The starting design is a nanobody directed at the ferredoxin subunit of a non-heme iron oxygenase from Pseudomonadota. Every structure and every effect on binding described here comes from a computer model, and none is measured.

Target sequence: MNWTRIAAVDEVEDDAGMPFKLDGRDLALFRSGGEFFAADNVCTHQYALLTDGYVEDGCVECPLHQAQFDLRTGEPRCAPATQPIRIYPVKVEDEAVYVAVE

Starting nanobody: QVKLEESGGGLVQAGGSLRLSCAASERNENFVAFAWFRQAPGAEREFVAVISWRHGSSYYADSVKGRFTISRDNAKVTVYLQMNNLKREDTAVYFCAVLIRQGPRGRGPVEDYWGQGTQVTVSS

Predicted complex (target, then binder):
């Protein structure tokens, strides 16, 4: 598992997301309840970016059609979303956030 | 009601470049993202690129990755599409769209508003 440093802990506001690219992937790093999560940044609508959405209680809401995804599992919580988003491993070490895409 | 004005289209030879502009008629604190779409004759409208208004991050359709670049100028409330290495398949009417969050406290639905389109024609 290849860990890549994405950001310092303080660079991500709580209840918010930060877009980043890793290995050609369009990803997002989210913070909710002090915990960090990494996911695909492109919603199922292809032109909605999840970092533009609302983050609360370990969930992100897509800006289009208000689809909600659990940031821990990637599973949709309600209609209209029926397909999960991909979640990536995250760890915090030395006040920095690391993500692995493998 | 926000209005979008696209410009910069025209006729260009294959391998050439064009820069499209999309100017919004007003600033709006609820802008979420701007996008470019295109529609070739006899085809469905297809996604080209999107840029987050707040973050400035972008995403592209596979068919244009590496050739097209979306960018924004927040001060001019304008979004650009730089199109390089144009191919005949890029011939289409290009539409700009803006996604605006409706409702109070940032929790309302997002609705899209569209420009009239600008024609891009790539000749051999």
């Amino acid at each position: 598992m290849n860990w890549t440093r994405i950001a310092a802990v303080d660079e991500v506001e709580d209840d918010a997301g930060m877009p980043f690219k890793l290995d050609g992937r369009d990803l997002a790093l989210f913070r909710s309840g002090g915990e960090f999560f990494a996911a695909d940044n492109v919603c199922t609508h292809q032109y909605a970016l999840l970092t533009d959405g609302y983050v609360e209680d370990g969930c992100v809401e897509c800006p289009l059609h208000q689809a909600q995804f659990d940031l821990r599992t990637g599973e949709p919580r309600c209609a209209p979303a029926t397909q999960p988003i991909r979640i990536y491993p995250v760890k915090v070490e030395d006040e920095a956030v690391y993500v692995a895409v493998e | 009601q926000v209005k979008l004005e696209e410009s910069g289209g025209g006729l260009v030879q294959a391998g050439g470049s064009l820069r499209l502009s999309c100017a919004a008629s007003e600033r709006n604190e609820n802008f979420v993202a701007f996008a470019w779409f295109r529609q070739a004759p006899g085809a469905e409208r297809e996604f080209v690129a999107v840029i987050s208004w707040r973050h400035g991050s972008s995403y592209y359709a596979d068919s244009v990755k590496g050739r097209f670049t979306i960018s924004r100028d927040n001060a001019k409330v304008t979004v650009y599409l730089q199109m390089n290495n144009l191919k005949r398949e890029d011939t289409a009417v290009y539409f700009c769209a803006v996604l605006i969050r409706q409702g109070p406290r940032g929790r309302g639905p997002v609705e899209d508003y569209w420009g009239q389109g600008t024609q891009v024609t790539v000749s051999s």

Residues are numbered sequentially along each chain, without an antibody numbering scheme. The nanobody's framework residues Phe37 and Phe47, with Val50 of CDR2, gather around the target's loop residue Tyr47. Further along CDR2, Ser52 hydrogen-bonds to the target's Asp52, while His55 and Ser57 lie against the target's Pro19. Val32 of CDR1 bridges the target's Asp52 and Pro63. In CDR3, Leu99 and Val110 cover the target's Leu64, and Arg107 forms a salt bridge with the target's Glu56.

## Round 1: N28T

With N28T, predicted binding is essentially unchanged. Neither asparagine nor threonine at this CDR1 position keeps a contact with the target, which probably explains why exchanging one small polar side chain for another matters so little. The starting design remains the parent sequence.

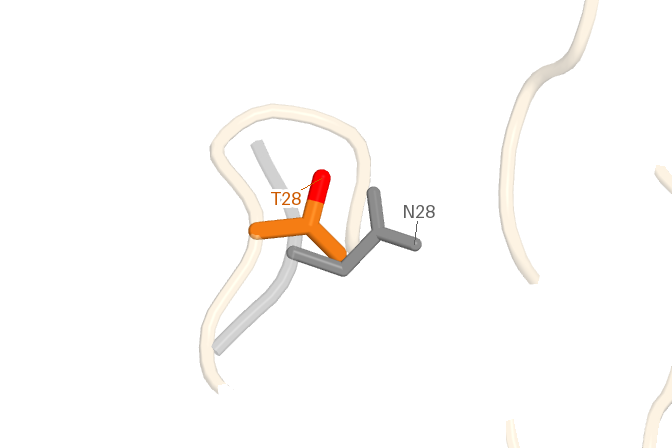
N28T has no target residue near enough to draw; close-ups show the old side chain in gray, the new one in orange and target residues in blue. These views use one predicted model apiece and draw its polar contacts as dashes; some don't hold up in repeat predictions, and the text doesn't count them.

## Round 2: S57Q + R101Y

S57Q + R101Y is expected to give a weaker binder and is dropped. In the parent sequence, Ser57 of CDR2 touches the target's Pro19, and Arg101 of CDR3 hydrogen-bonds to the backbone of the target's Asp52. The model cannot place the variant reliably, so its contacts are unknown and neither replacement can be singled out.

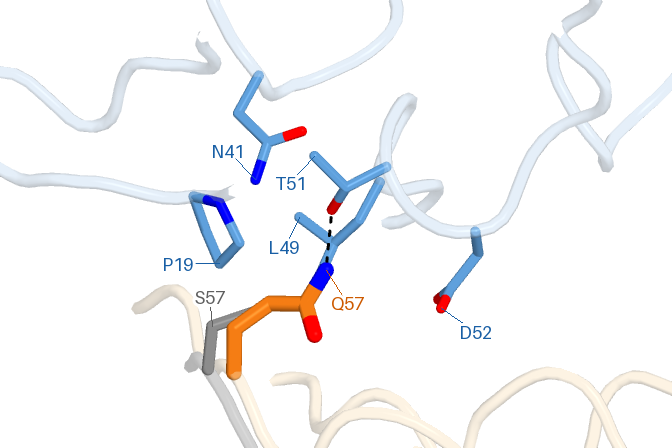
S57Q with the target's Pro19, Asn41, Leu49, Thr51 and Asp52.

## Round 3: I100V + P104G

I100V + P104G leaves the modelled interface about as good as before. Neither CDR3 position holds a lasting contact with the target, before or after. The binder's Arg54 gains a hydrogen bond to the backbone of the target's Thr51, with no evident benefit, and the parent sequence stays.

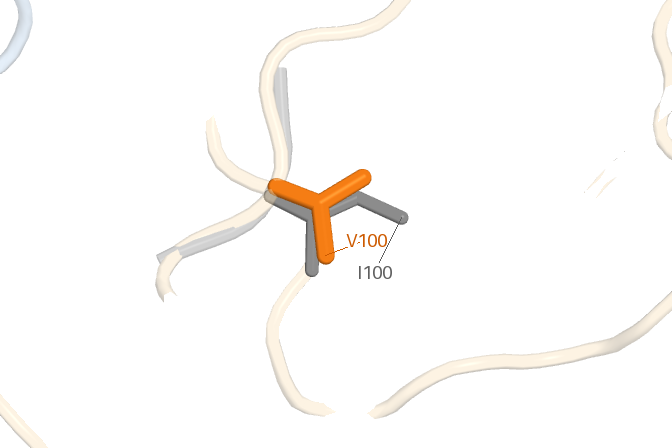
I100V, with no target residue close enough to be drawn.

## Round 4: S52G + V110L

The S52G + V110L variant is less likely to bind, by the model, and is set aside. Glycine removes the hydroxyl that bonds to the target's Asp52, while leucine adds bulk where Val110 rests against the target's Pro63 and Leu64. Either could be responsible, and no dependable pose emerges to decide between them.

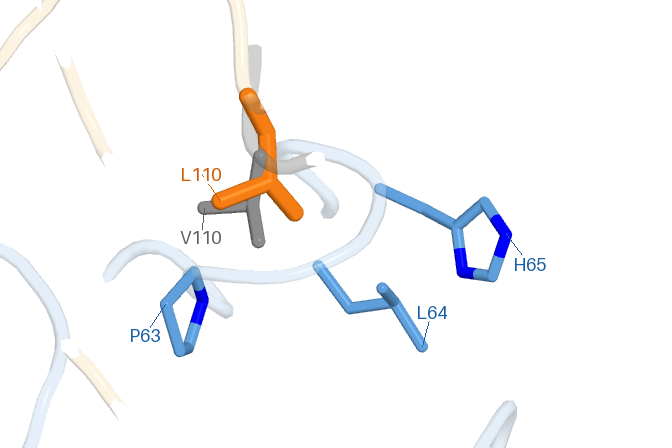
V110L beside the target's Pro63, Leu64 and His65.

## Round 5: S52H

S52H is expected to be a much weaker binder and is not kept. The parent's Ser52 hydrogen-bonds to the target's Asp52, whereas the variant has no trustworthy placement. A compact hydroxyl suits a nearby carboxylate, and the larger imidazole ring may simply not fit.

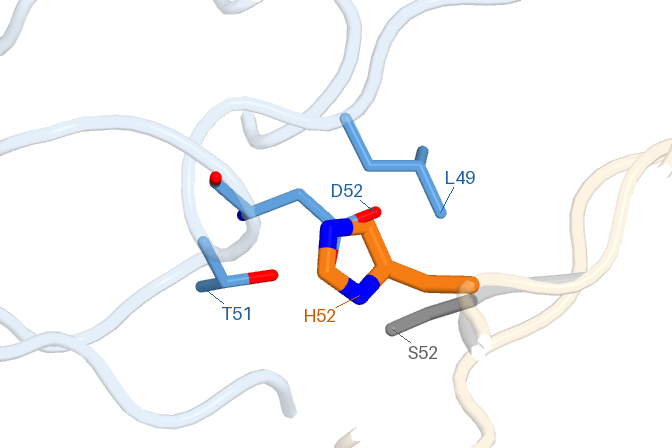
S52H, laid onto the earlier design's pose, with the target's Leu49, Thr51 and Asp52.

## Round 6: H55Y + V110T

With H55Y + V110T the modelled interface improves, and this becomes the parent sequence. Like histidine, Tyr55 lies against the target's Pro19 and Thr51, but its hydrogen bond goes to the backbone of the target's Gly17 instead of Thr51. Thr110, similar in shape to valine, gives up the target's Leu64 and adds a hydrogen bond to the Pro63 backbone. The binder's Leu99 also shifts from the target's Tyr47 toward Pro63. The gain belongs to the pair and cannot be divided.

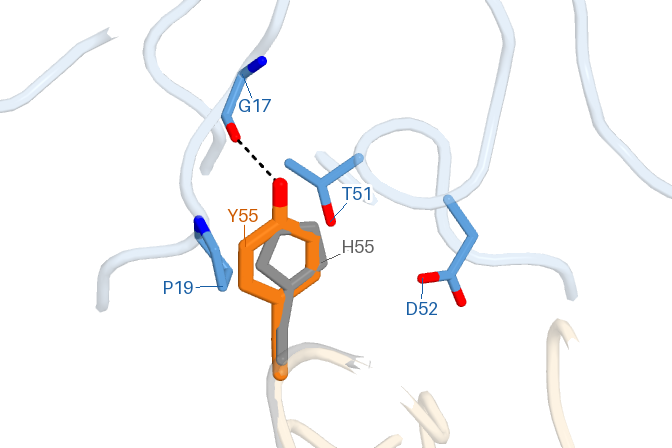
H55Y among the target's Gly17, Pro19, Thr51 and Asp52.

## Round 7: A33S

A33S yields what is expected to be a stronger binder, and it is carried forward. Both alanine and serine at this CDR1 position only graze the target's Asp52, so the contacts do not account for the gain.

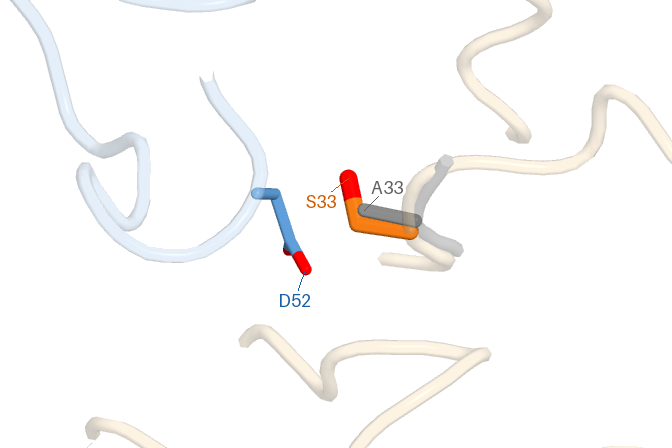
A33S near the target's Asp52.

## Round 8: Y55F

Y55F makes the design more likely to bind, by the model, and joins the parent sequence. Removing the hydroxyl ends the hydrogen bond to the target's Gly17, while the ring stays against the target's Pro19 and Thr51. This suggests that the patch rewards nonpolar contact with the proline ring and threonine methyl group more than it rewards a hydrogen bond.

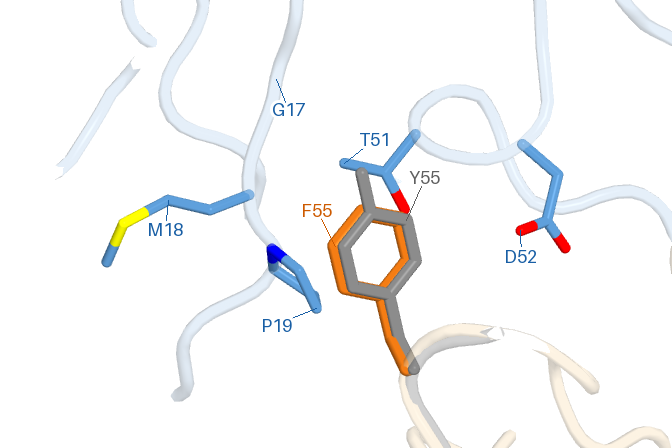
Y55F with the target's Gly17, Met18, Pro19, Thr51 and Asp52.

## Round 9: T110L

After T110L, the modelled interface deteriorates sharply, so Thr110 stays. Leucine touches the target's Pro63 but cannot hydrogen-bond to its backbone through the side chain, and the binder's Val32 and Leu99 both lose contact with that proline. A bulky nonpolar residue here may crowd its neighbours out of position.

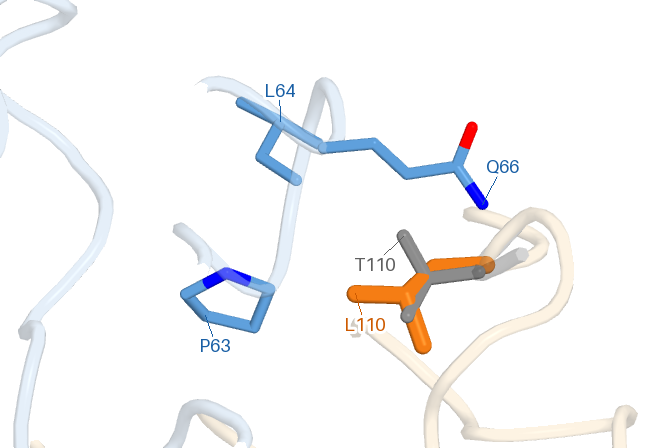
T110L next to the target's Pro63, Leu64 and Gln66.

## Round 10: F55H + P104G

F55H + P104G is far less likely to bind, by the model, and is discarded. His55 keeps contact with the target's Pro19 and Thr51 and regains its bond to the Thr51 backbone, while position 104 stays clear of the target. Since P104G was part of a neutral pair in round 3, the more polar ring at 55 is the likelier cause, though it is not isolated here.

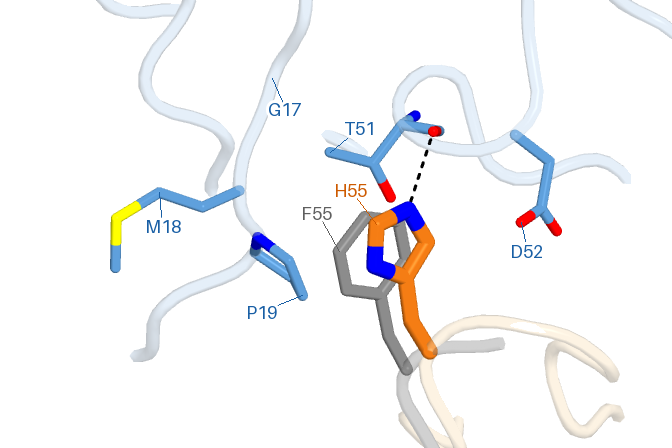
F55H with the target's Gly17, Met18, Pro19, Thr51 and Asp52.

## Round 11: V32L + S52H

V32L + S52H is expected to be a much weaker binder, and the parent sequence is retained. Both replacements enlarge side chains that meet the target's Asp52, and the model finds no convincing pose. S52H was very damaging alone in round 5, so little can be learned about Leu32.

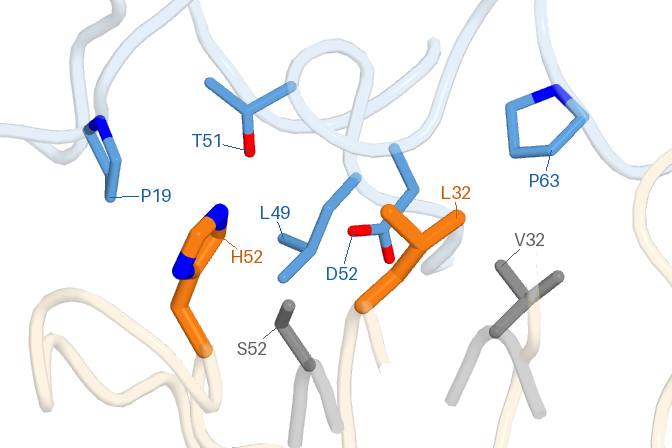
S52H and V32L with the target's Pro19, Leu49, Thr51, Asp52 and Pro63.

## Round 12: V32G + F55A

The modelled interface deteriorates greatly with V32G + F55A, and neither replacement is kept. The variant cannot be positioned with confidence. It lacks both the valine that spans the target's Asp52 and Pro63 and the ring that covers the target's Pro19 and Thr51, so lost nonpolar contact at either site is a plausible cause.

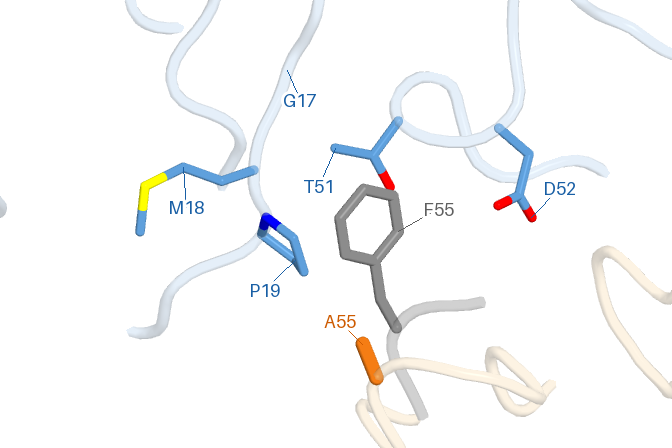
F55A with the target's Gly17, Met18, Pro19, Thr51 and Asp52.

## Round 13: V32A

V32A alone makes binding much less likely, by the model, and is rejected. Alanine no longer reaches the target's Pro63 and only brushes Asp52. The binder's Ala35 and Asp112 pick up contacts with the target's Tyr47, but these do not compensate. Valine's branched side chain appears to fill a space that matters.

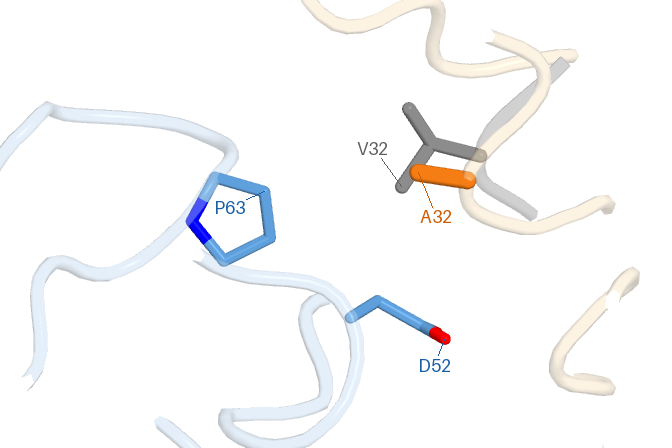
V32A with the target's Asp52 and Pro63.

## Round 14: S33H + F55L

S33H + F55L is expected to be a stronger binder and takes over as the parent sequence. Where Ser33 scarcely met the target's Asp52, histidine reaches the target's Tyr47 and Ala48. Leu55 preserves phenylalanine's contacts with the target's Pro19 and Thr51, so an aromatic ring seems unnecessary there. The added reach of His33 is a plausible source of the gain, but neither replacement is tested alone.

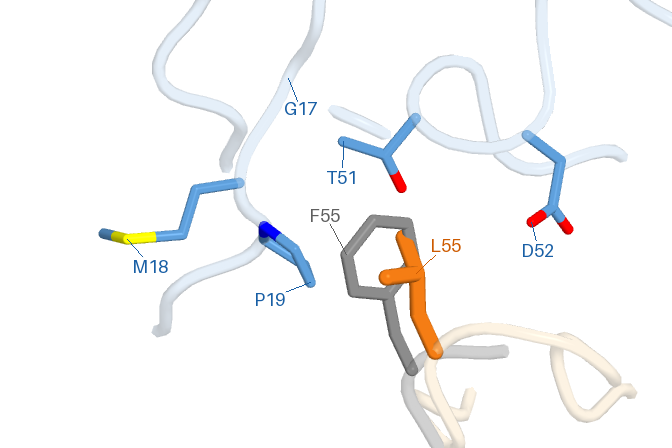
F55L with the target's Gly17, Met18, Pro19, Thr51 and Asp52.

## Round 15: H33M + P109Y

With H33M + P109Y, the modelled interface deteriorates and the parent sequence stands. Met33 keeps the target's Ala48 but loses Tyr47, perhaps because a flexible chain meets that ring less well than histidine does. Tyr109 only skims the target's Gln66, as proline did, yet removing a proline could also loosen CDR3.

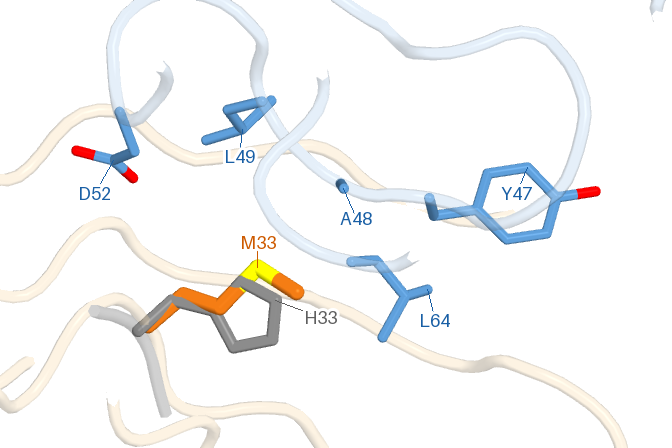
H33M among the target's Tyr47, Ala48, Leu49, Asp52 and Leu64.

## Round 16: L55F + L99Y

L55F + L99Y produces a variant that is less likely to bind, by the model, and it goes no further. Phe55 touches the same target residues as leucine. Tyr99 keeps the target's Leu64 but loses Pro63, and the binder's His33 moves from the target's Tyr47 toward Leu64. Since phenylalanine served well earlier, the bulkier residue at 99 is the stronger suspect, although the two effects are not separated.

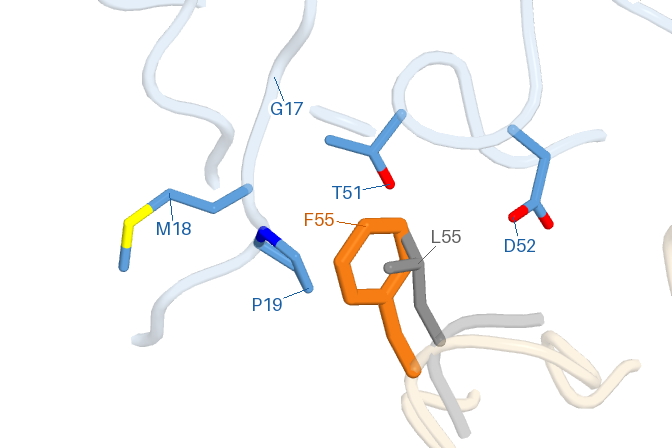
L55F with the target's Gly17, Met18, Pro19, Thr51 and Asp52.

## Round 17: R101S

R101S makes no real difference to predicted binding, and the parent sequence keeps its arginine. Serine loses the hydrogen bond to the backbone of the target's Asp52, and the salt bridge from the binder's Arg107 to the target's Glu56 disappears too. Both interactions therefore seem dispensable in this setting.

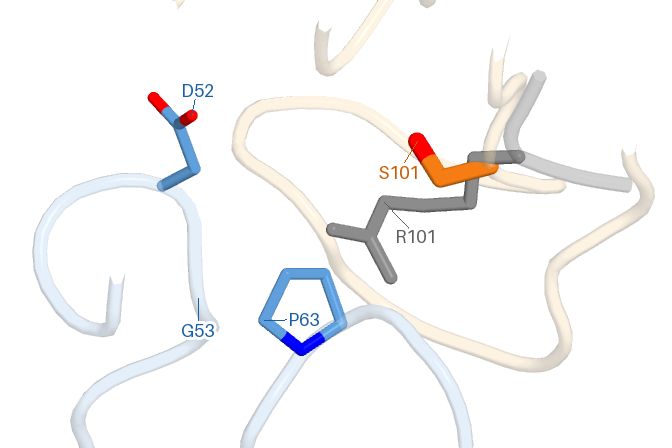
R101S near the target's Asp52, Gly53 and Pro63.

## Round 18: T110D

The modelled interface holds about level with T110D, which is not adopted. Aspartate gives up the bond to the target's Pro63 backbone and only lightly meets the target's Leu64 and His65. The binder's His33, Arg54 and Arg107 also lose interactions, so the contacts do not explain the tolerance. Set beside round 9, this suggests that being small and polar matters more here than one particular hydrogen bond.

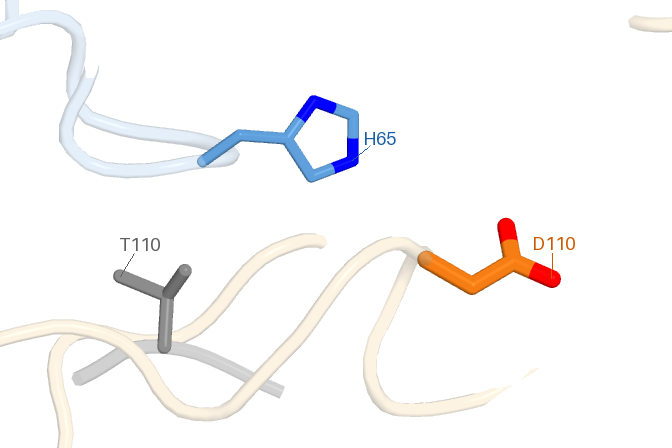
T110D near the target's His65, with the old binder laid onto the new pose.

## Round 19: L55Q + R107L

L55Q + R107L is expected to be a weaker binder and is not carried forward. Gln55 stays against the target's Pro19 and hydrogen-bonds to Thr51 and the Gly17 backbone, bringing polarity to a patch that seems to prefer nonpolar cover. Leu107 loses arginine's contact with the target's Tyr54 and its salt bridge to Glu56. Either replacement may contribute.

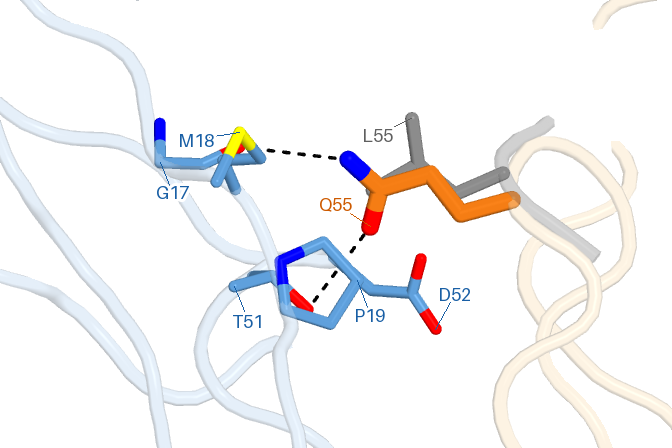
L55Q with the target's Gly17, Met18, Pro19, Thr51 and Asp52.

## What the predictions favor

The best design is the parent sequence from round 14, which differs from the start by A33H + H55L + V110T. It is expected to be a far stronger binder than the starting design, and its interface is modelled with confidence.

Final nanobody: QVKLEESGGGLVQAGGSLRLSCAASERNENFVHFAWFRQAPGAEREFVAVISWRLGSSYYADSVKGRFTISRDNAKVTVYLQMNNLKREDTAVYFCAVLIRQGPRGRGPTEDYWGQGTQVTVSS

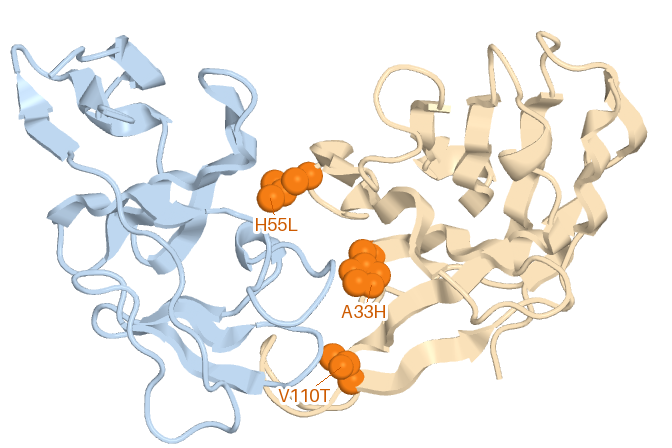
The whole final complex, with the target in pale blue, the binder in pale orange and the side chains that differ from the start as orange spheres.

The predictions favor nonpolar cover for the target's Pro19 and Thr51, supplied by leucine or phenylalanine at binder position 55. Around the target's Asp52 and Pro63, they favor valine at binder position 32, serine at 52, leucine at 99 and a small polar residue such as threonine at 110. Histidine at 33 belongs to the best combination and reaches the target's Tyr47 and Ala48. The binder's Phe37, Phe47 and Val50 also surround that tyrosine, but they are never varied, so their importance is inferred from contacts alone.

The clearest things to avoid, by the model, are shrinking the binder's Val32, placing histidine at 52 and placing leucine at 110. Polar residues at 55 also look unfavorable, even when they add hydrogen bonds. Binder positions 28, 100, 101 and 104 tolerate at least some change. Overall, this target appears to reward closely fitted side chains around its Pro19 and Pro63 more than additional polar bonds.